# Fitting a nanobody to a greasy, charge-ringed patch on an MmcQ-like protein

The target is an MmcQ-like protein, and the patch of interest poses a mixed chemical problem. Its middle is greasy: F22, V26, V28, M35 and Y38 offer carbon-rich surface that favors similar side chains. Around it sit charged and polar residues, among them D23, K30, K34, D42, K51, H72, N74 and K75. A binder has to cover the grease while meeting the charges with suitable partners.

Target sequence: MDIEQIRDFYLKLDYVSESFPFDDTVLVFKVGSKMFGYIPLDREEPYICLKCDPDRAIDLRAHYDAIEPAYHMNKAHWNGLHLRRGLPRELVLDLVQHSYDLVWRGLTKKERERLKSTASNP

The binder is a nanobody, which reaches the target through three loops, CDR1, CDR2 and CDR3. Residues are numbered sequentially along each chain, not by an antibody scheme.

Starting nanobody: EVQLVESGGGLVQAGGSLRLSCAASGSDSEIYGSRWYRQAPGKQRELVASINSRGRTKYVDSVKGRFTISRDNAENTLYLQMNSLKPEDTAVYYCWDAIMDDDPVAYWGQGTQVTVSS

Structure prediction before any mutation:
Amino acid sequence: MDIEQIRDFYLKLDYVSESFPFDDTVLVFKVGSKMFGYIPLDREEPYICLKCDPDRAIDLRAHYDAIEPAYHMNKAHWNGLHLRRGLPRELVLDLVQHSYDLVWRGLTKKERERLKSTASNP
Amino acid sequence: EVQLVESGGGLVQAGGSLRLSCAASGSDSEIYGSRWYRQAPGKQRELVASINSRGRTKYVDSVKGRFTISRDNAENTLYLQMNSLKPEDTAVYYCWDAIMDDDPVAYWGQGTQVTVSS
């Protein structure tokens, strides 16, 4: 998968926003007020970072050379994915969804209710 | 909360050197990337140099070959070595650190004055 396909998938998830918090070198995706993924844009090959359950992260890193602890992040909870090193498309999309769900469940009840009421009022 | 403290500024004659330091404290989170900015009186703050989490550096054209940005991760300190200083380098210099956490945040130092006399 390429970066544009991943970005399109992120933006189809509910309550997601994208931003450049530190100029144009990293693209950040949040659900509500919390980051669930980011894309370092100053790398030579496509790379994405996603939150992950710690036990799942250990298993993924053992099975896939393309999956590693995210550089300069909480290594127990954040994976870096090298998109051109043979990761199945289905796995990448599942890991995006996994990160989103972890962060969504970690929002406060008040924040989740605020987001639902804003989005459900077309 | 992260606090950034610059030091090493001062008055120096043209052609001289200064080494600026920026010590970071107050967080266990690793620094994602760091920058030096400067602001001369009546001008906008401008980027001088950057160093990313992988050690890649960038410089504004006016300081290339004269300034060197570096980071000592063991001391959690950012440096700017400034050689061959010119009067046009006179400014307040600010350090800037980015932390990538659940809520990405950048922190600014309060600045240190560098004055280069002709």
């Amino acid at each position: 998968m390429d970066i544009e396909q991943i970005r399109d998938f992120y933006l189809k998830l509910d309550y997601v926003s994208e931003s450049f918090p530190f100029d144009d070198t990293v693209l950040v995706f949040k659900v509500g007020s919390k980051m669930f993924g980011y894309i370092p844009l100053d790398r030579e090959e496509p790379y994405i970072c996603l939150k992950c359950d710690p036990d799942r992260a250990i298993d993924l890193r053992a099975h896939y050379d393309a999956i590693e602890p995210a550089y300069h992040m909480n290594k127990a909870h954040w994976n870096g994915l090298h998109l051109r090193r043979g990761l199945p498309r289905e796995l990448v999309l599942d890991l995006v969804q996994h990160s989103y769900d972890l962060v969504w469940r970690g929002l406060t009840k008040k924040e989740r209710e605020r987001l639902k009421s804003t989005a459900s009022n077309p | 909360e992260v606090q950034l403290v610059e030091s090493g500024g001062g008055l120096v004659q043209a052609g001289g050197s200064l080494r600026l330091s920026c010590a970071a404290s107050g967080s266990d989170s690793e620094i994602y990337g760091s920058r030096w900015y400067r602001q001369a009186p009546g001008k906008q703050r401008e980027l001088v140099a950057s160093i990313n989490s992988r050690g890649r550096t960038k410089y504004v054209d006016s300081v290339k070959g004269r300034f060197t940005i570096s980071r000592d991760n063991a001391e959690n300190t950012l440096y700017l070595q400034m050689n061959s200083l010119k009067p046009e380098d006179t400014a307040v210099y600010y350090c800037w650190d980015a932390i990538m956490d659940d809520d990405p945040v950048a922190y600014w130092g309060q600045g240190t004055q560098v004055t280069v006399s002709s």

In the starting model, the binder's W96, A98, M100, P104 and A106, all in CDR3, lie against the target's F22. Charged binder residues work around them: R35 pairs with D23, D102 with K51, and D103 with K30.

Structures and outcomes alike are computed from models of the complex, not measured. Each mutant is compared with the template, the best design so far.

## I99->Y

I99 sits in CDR3, at the edge of the interface, where it only grazed the target's F22. The mutation replaces an aliphatic side chain with a larger aromatic one bearing a hydroxyl.

Predicted binding was unchanged, and the template stayed as it was. Y99 made the same glancing contact with F22, so the added size probably found nothing new to touch.

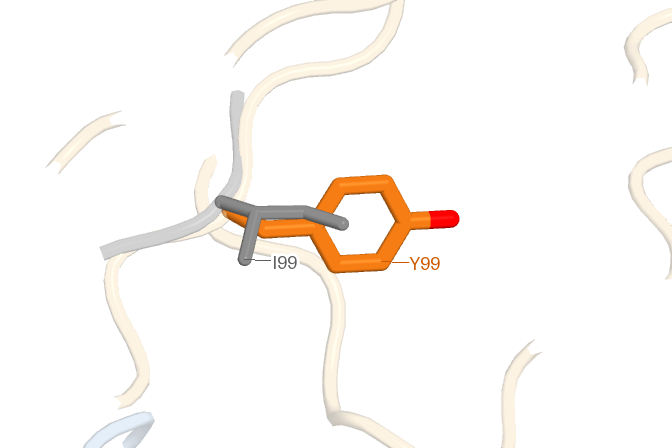
Close-up of I99->Y, with the old side chain in gray and the new one in orange; target residues are blue in these views, but none is close enough to be drawn here. Each close-up shows one of several predicted models, with close polar atoms joined by dashes; the text goes by what most predictions agree on, which may be fewer bonds.

## G33->M

G33, in CDR1, has no side chain and made no steady contact with the target. Methionine adds a long, flexible, greasy one.

This mutant outperformed the template in silico, and M33 was carried forward. The new side chain lay against the target's F22, and the neighboring Y32 of the binder now met Y38. Filling an empty spot beside an aromatic residue with a greasy side chain is a likely reason.

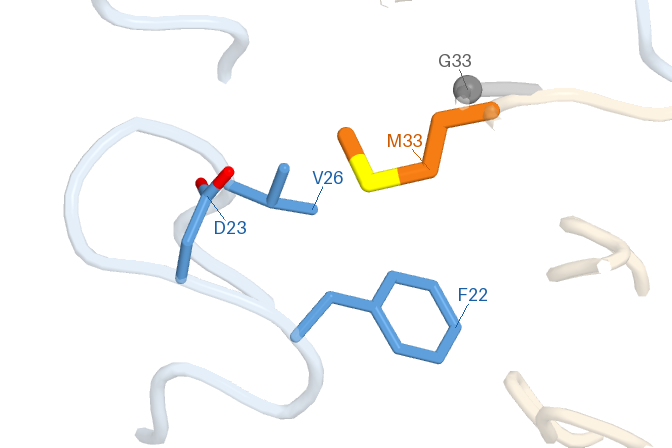
Close-up of G33->M near the target's F22, D23 and V26.

## S53->H

S53, in CDR2, used its backbone to hydrogen-bond with the target's H72. Histidine brings a bulkier, aromatic side chain to the same place.

The mutant came out level with the template, which was kept. H53 rested against H72 in place of the hydrogen bond, and Y32 shifted onto F22, V26 and H72. In exchange, the model lost the R35–D23 salt bridge, the N52–D42 hydrogen bond and the contact between M100 and M73. Gains and losses may simply have offset each other.

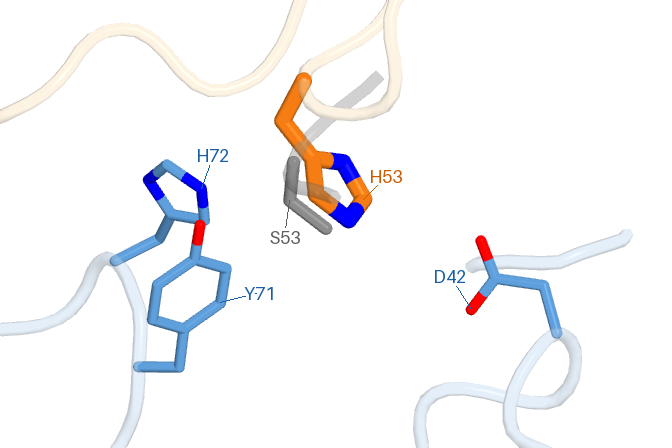
Close-up of S53->H near the target's D42, Y71 and H72.

## E30->Y + D102->V

E30, in CDR1, hydrogen-bonded to the target's H72 and lay against it. D102, in CDR3, formed a salt bridge with K51 and a backbone-to-backbone hydrogen bond with M35. Both mutations remove a negative charge.

The pair is expected to hurt binding badly, so neither was kept. The model did not place the new side chains reliably, leaving no contacts to interpret. Losing acids near basic target residues is a plausible cause, but this mutant cannot say which mutation mattered more.

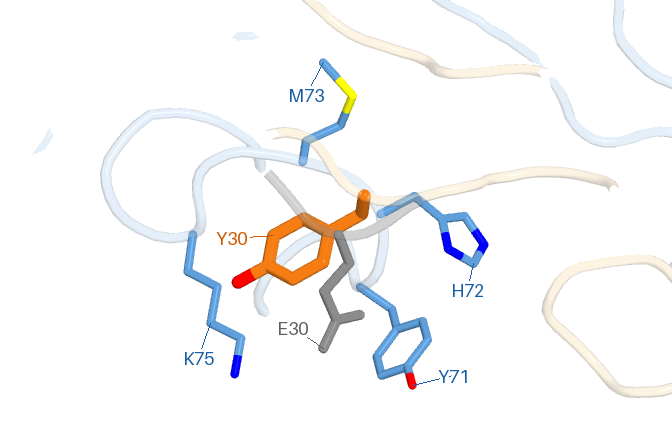
Close-up of E30->Y near the target's Y71, H72, M73 and K75.

## P104->R

P104, in CDR3, sat in the greasy middle of the interface, touching the target's P21, F22, V28 and M35. Arginine is much longer and positively charged.

Predicted binding was sharply reduced, and P104 stayed. R104 had no dependable position in the model. A charged side chain is probably a poor match for such greasy surroundings.

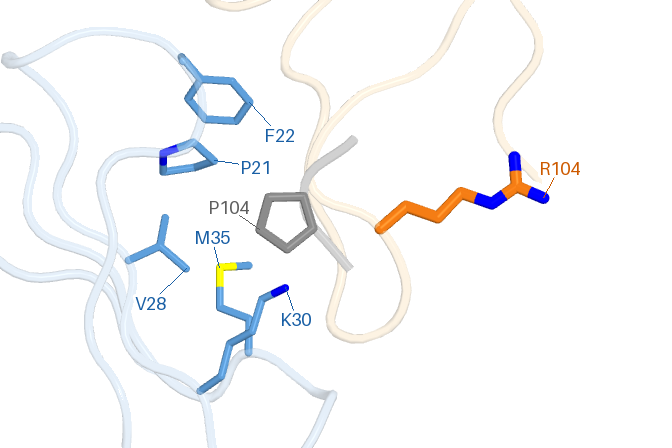
Close-up of P104->R near the target's P21, F22, V28, K30 and M35.

## P104->M

The same proline, with the same four target neighbors, was next exchanged for methionine, which is greasy and uncharged but longer and more flexible.

This mutant, too, fell far behind in the prediction, and the template stood. M104 still touched F22, V28 and M35 but no longer P21. Around it, M33 came away from F22, Y32 left Y38 for F22, V26 and H72, and N52 lost its hydrogen bond to D42. Greasiness alone therefore seems not to be enough here; proline's compact, rigid shape may matter as well.

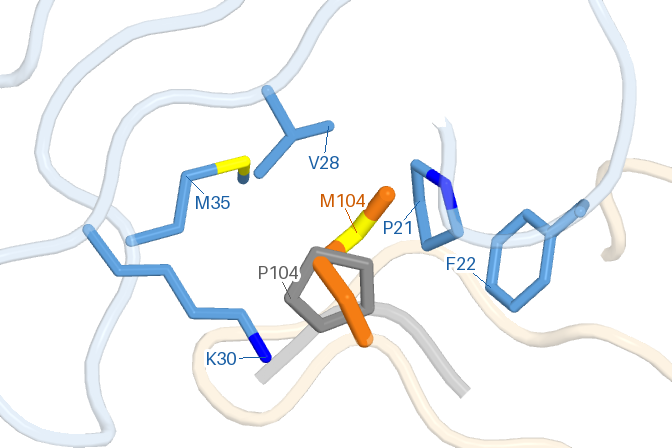
Close-up of P104->M near the target's P21, F22, V28, K30 and M35.

## S29->T + P104->M

This mutant combined the methionine at 104 with a change in CDR1. S29 had no steady contact with the target, and threonine is only slightly larger; P104 held its usual place against P21, F22, V28 and M35.

The double mutant is predicted to weaken binding greatly, and neither mutation was adopted. Neither new side chain was placed with confidence. The result matches that of P104->M alone, so the effect of S29->T cannot be read from it.

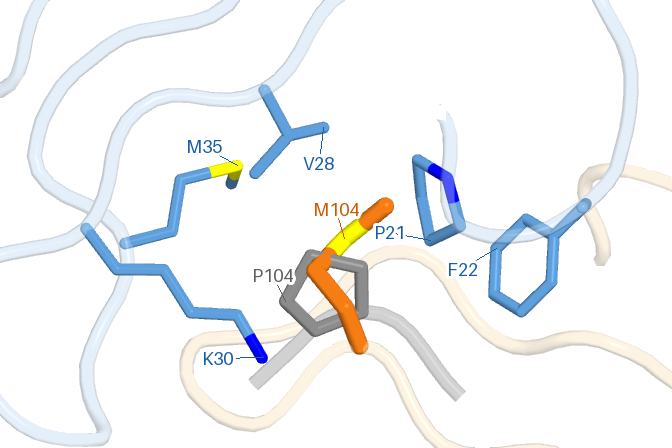
Close-up of P104->M from the double mutant, near the target's P21, F22, V28, K30 and M35.

## Y32->F

Y32, in CDR1, lay against the target's Y38. Phenylalanine keeps the aromatic ring and drops the hydroxyl.

The mutation is predicted to strengthen binding, and F32 joined M33 in the template. F32 touched F22 and V26 as well as Y38. Elsewhere, E30 gained a salt bridge with K75, while D103 lost its own with K30. A ring without a polar group probably suits this greasy surface better.

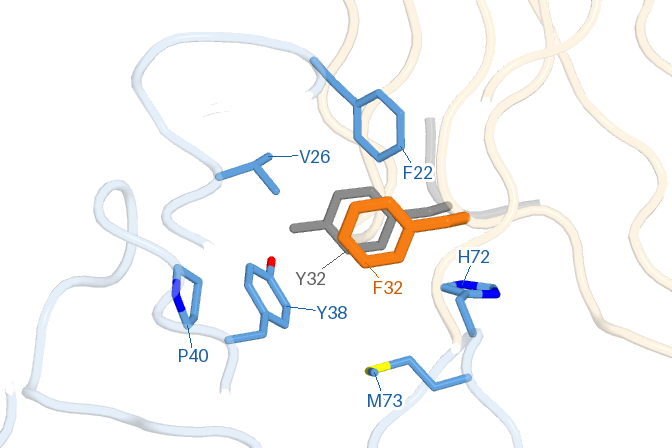
Close-up of Y32->F near the target's F22, V26, Y38, P40, H72 and M73.

## R35->W + M100->Y

R35, in CDR1, formed a salt bridge with the target's D23 and a side-chain hydrogen bond to the backbone of F22. M100, in CDR3, nestled among V28, M35, Y38 and M73. Both mutations bring in large aromatic side chains.

The combination underperformed badly in silico, and the template was unchanged. The model gave no trustworthy placement for either residue. Tryptophan cannot replace arginine's charge opposite D23, which may be part of the problem, but the two effects cannot be separated.

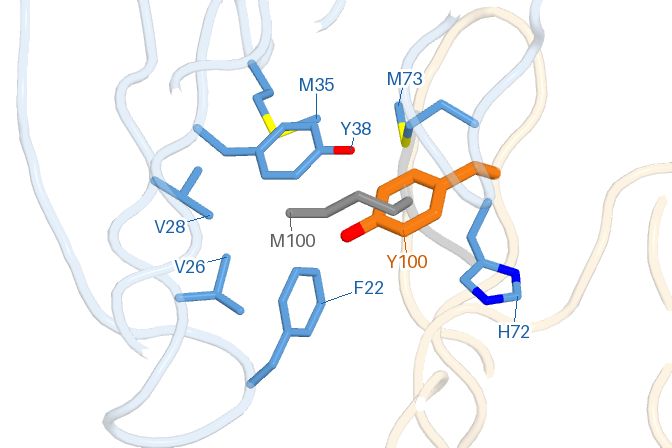
Close-up of M100->Y near the target's F22, V26, V28, M35, Y38, H72 and M73.

## E30->D + M33->L

By now E30 hydrogen-bonded to H72, including its backbone, and formed a salt bridge with K75. M33 lay against F22. Aspartate keeps the acid on a shorter side chain; leucine stays greasy but is branched and less extended than methionine.

Predicted binding was reduced, and both mutations were dropped. D30 kept only its contact with H72, and L33 merely grazed F22 and D23. The binder's I31, S53 and N73 gained contacts with H72. Shorter reach may explain the loss, though the share of each mutation is unknown.

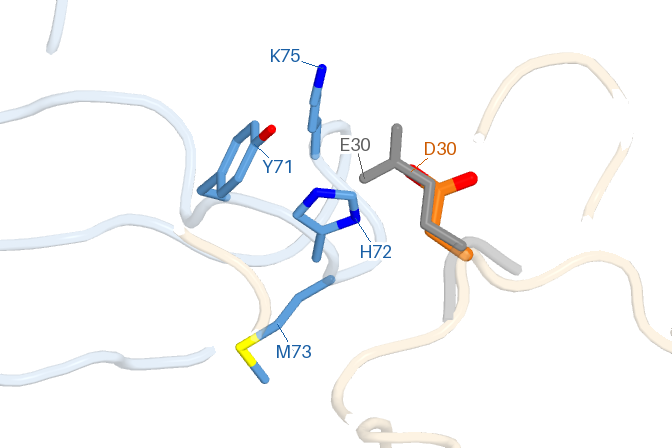
Close-up of E30->D near the target's Y71, H72, M73 and K75.

## M100->L

M100 touched the target's V28, M35, Y38 and M73. Leucine is a similarly greasy replacement with a different shape.

The two designs tied in the prediction, and M100 remained. L100 kept M35, Y38 and M73 but not V28, while S53 moved against H72. One greasy side chain seems able to stand in for the other.

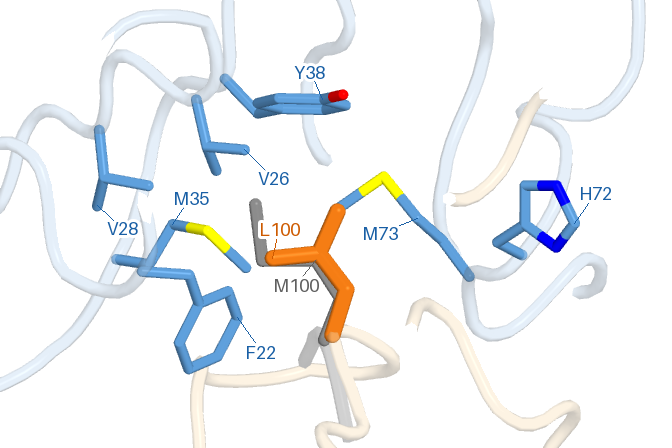
Close-up of M100->L near the target's F22, V26, V28, M35, Y38, H72 and M73.

## S53->Q

S53 still made its backbone hydrogen bond to H72. Glutamine adds a longer, polar side chain.

There was no predicted gain or loss, and serine stayed. Q53 hydrogen-bonded to T25, Y38 and D42 instead of H72. The new polar contacts may only have paid for the one given up.

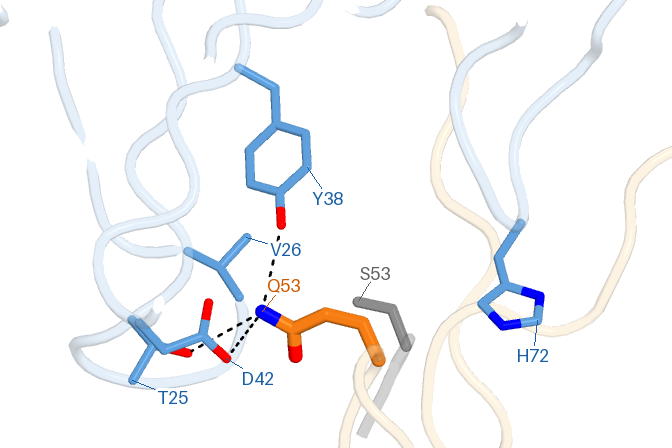
Close-up of S53->Q near the target's T25, V26, Y38, D42 and H72.

## P104->S

P104 was again in contact with P21, F22, V28 and M35. Serine is small and polar.

The mutant came out far behind in the prediction, and proline was retained. S104 could not be placed reliably. Serine probably offers too little greasy surface for this spot.

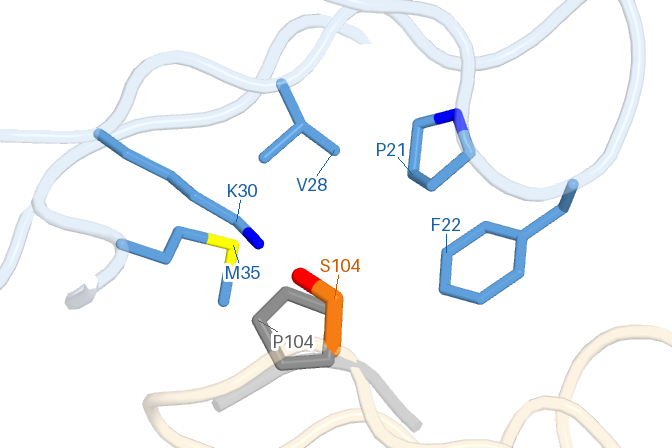
Close-up of P104->S near the target's P21, F22, V28, K30 and M35.

## I31->P

I31, in CDR1, brushed against the target's H72. Proline is more rigid and restricts the backbone of the loop that carries it.

The mutation is expected to hurt, and it was not kept. P31 made the same light contact with H72, but next to it E30 lost its hydrogen bonds to H72 and its salt bridge with K75. S53 touching H72 and a backbone hydrogen bond from D101 to W78 did not make up for this. A disturbed CDR1 is the likely cause.

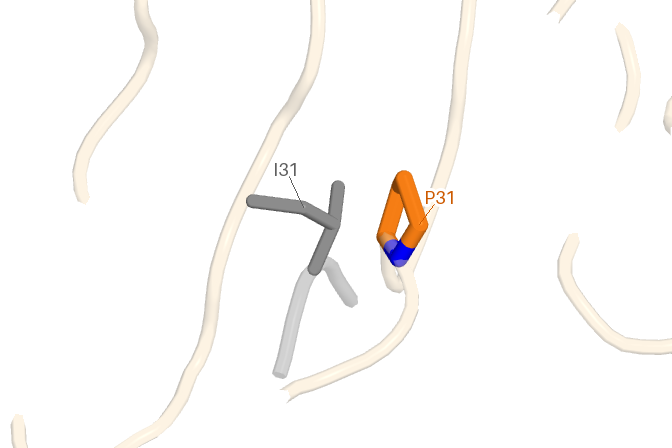
Close-up of I31->P, with no target residue close enough to be drawn.

## M33->N

M33 lay against F22. Asparagine is shorter and polar, and this time position 33 was changed alone.

The mutant underperformed the template in silico, so methionine stayed. N33 only skimmed F22 and D23. New contacts from S53 to H72, D101 to W78 and D102 to N74 did not compensate. A short polar side chain is probably a weak partner for F22.

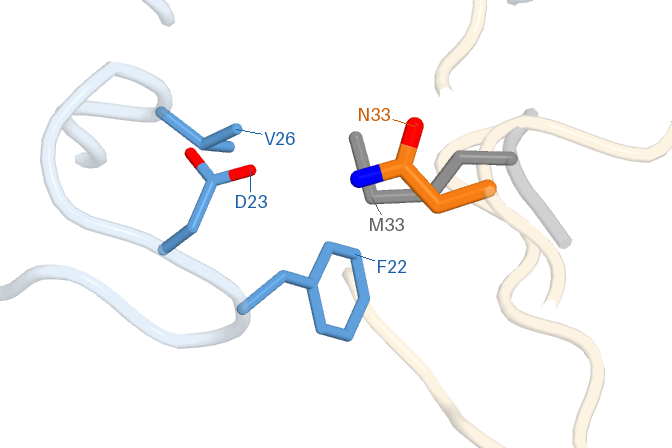
Close-up of M33->N near the target's F22, D23 and V26.

## T57->I + D101->N

T57, in CDR2, had no steady contact with the target. D101, in CDR3, hydrogen-bonded to W78. Isoleucine is greasier than threonine, and asparagine is similar in size to aspartate but uncharged.

Predicted binding was improved, and both mutations entered the template. I57 still touched nothing steadily. N101 formed backbone hydrogen bonds with H72, N74 and W78, and its side chain bonded to N74's backbone. R54 now lay against D42, and D102 exchanged its salt bridge with K51 for contact with N74. The contacts point toward N101, but the pair does not show which mutation helped.

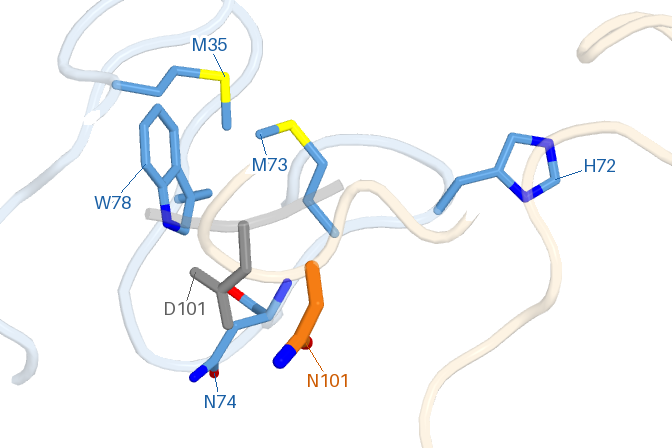
Close-up of D101->N near the target's M35, H72, M73, N74 and W78.

## A106->H

A106, late in CDR3, lightly touched F22. Histidine is larger, aromatic and more polar.

The prediction showed no real difference, and alanine was kept. H106 touched F22 just as lightly, though M100 lost its contact with F22 and N101 lost its backbone hydrogen bond with H72. The contacts do not explain why those losses cost nothing.

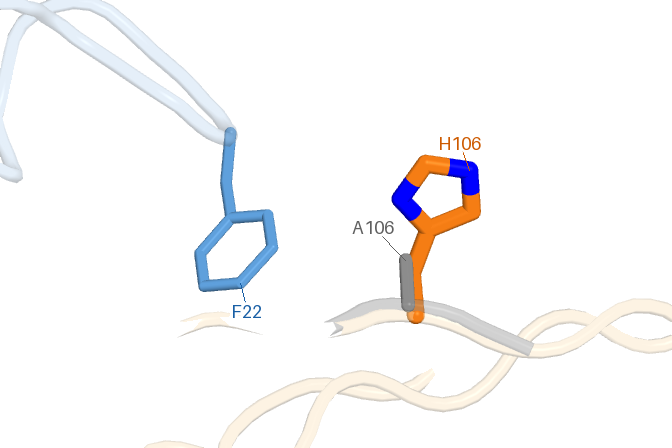
Close-up of A106->H near the target's F22.

## N101->A

N101 held H72, N74 and W78 through its backbone, and N74 through its side chain too. Alanine removes nearly all of that side chain.

Predicted binding held steady, and the template was not replaced. A101 kept the backbone hydrogen bonds with N74 and W78 but lost the one with H72. The asparagine side chain thus seems dispensable in the model.

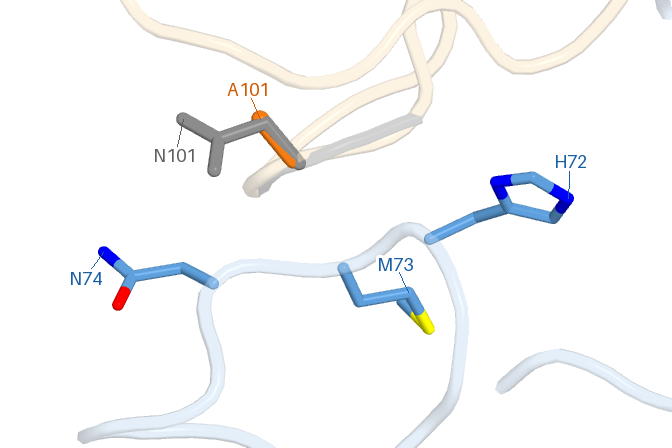
Close-up of N101->A near the target's H72, M73 and N74.

## D102->T

D102 now hydrogen-bonded to N74 and W78. Threonine is polar but uncharged.

This mutation is predicted to weaken binding severely, and D102 stayed. T102 formed a backbone hydrogen bond with M35. Salt bridges from R35 to D23 and D103 to K30 appeared, as did a hydrogen bond from N52 to D42, yet F32 lost F22 and H72. Losing the acid is the simplest explanation.

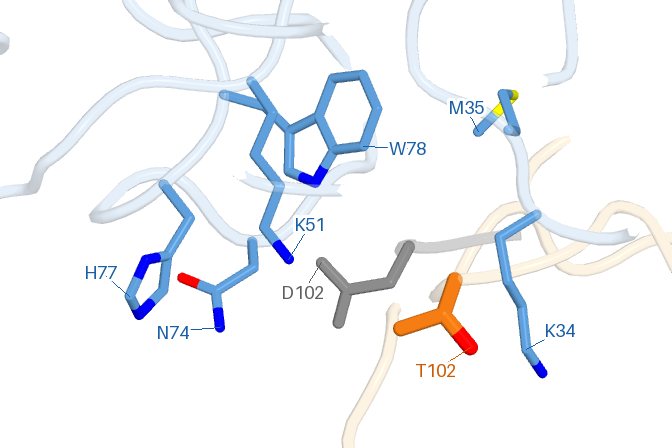
Close-up of D102->T near the target's K34, M35, K51, N74, H77 and W78.

## The final design

The best design carries G33->M, Y32->F, T57->I and D101->N, and is predicted to bind far better than the starting nanobody.

Final nanobody: EVQLVESGGGLVQAGGSLRLSCAASGSDSEIFMSRWYRQAPGKQRELVASINSRGRIKYVDSVKGRFTISRDNAENTLYLQMNSLKPEDTAVYYCWDAIMNDDPVAYWGQGTQVTVSS

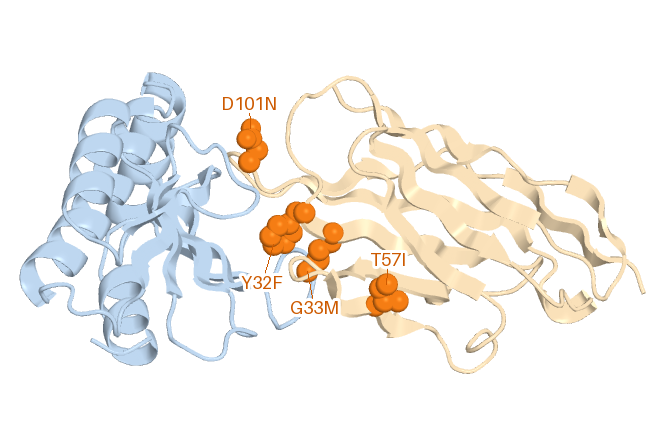
The whole final complex, with the target in pale blue, the binder in pale orange and the mutated side chains as orange spheres.

## What this target wants from a binder

The predictions favor a greasy center held by a few exacting positions. P104 is the clearest: arginine, methionine and serine all cost a great deal, so it should stay proline. Position 33 favors methionine against F22; glycine and asparagine both did worse, and leucine was tried only alongside another change. Position 32 favors phenylalanine over tyrosine. Position 100 accepts methionine or leucine.

Around that center, charge matters. D102 should stay acidic: threonine alone was very costly, and valine failed as part of a pair. Keeping E30 near H72 and K75, and R35 near D23, also looks wise, but both were changed only in combinations, so that advice is less certain. Proline at 31 is best avoided.

Other positions are forgiving. Residues 53, 99 and 106 tolerated their substitutions without predicted gain, and 101 works equally well as asparagine or alanine. Whether T57->I contributes anything remains open.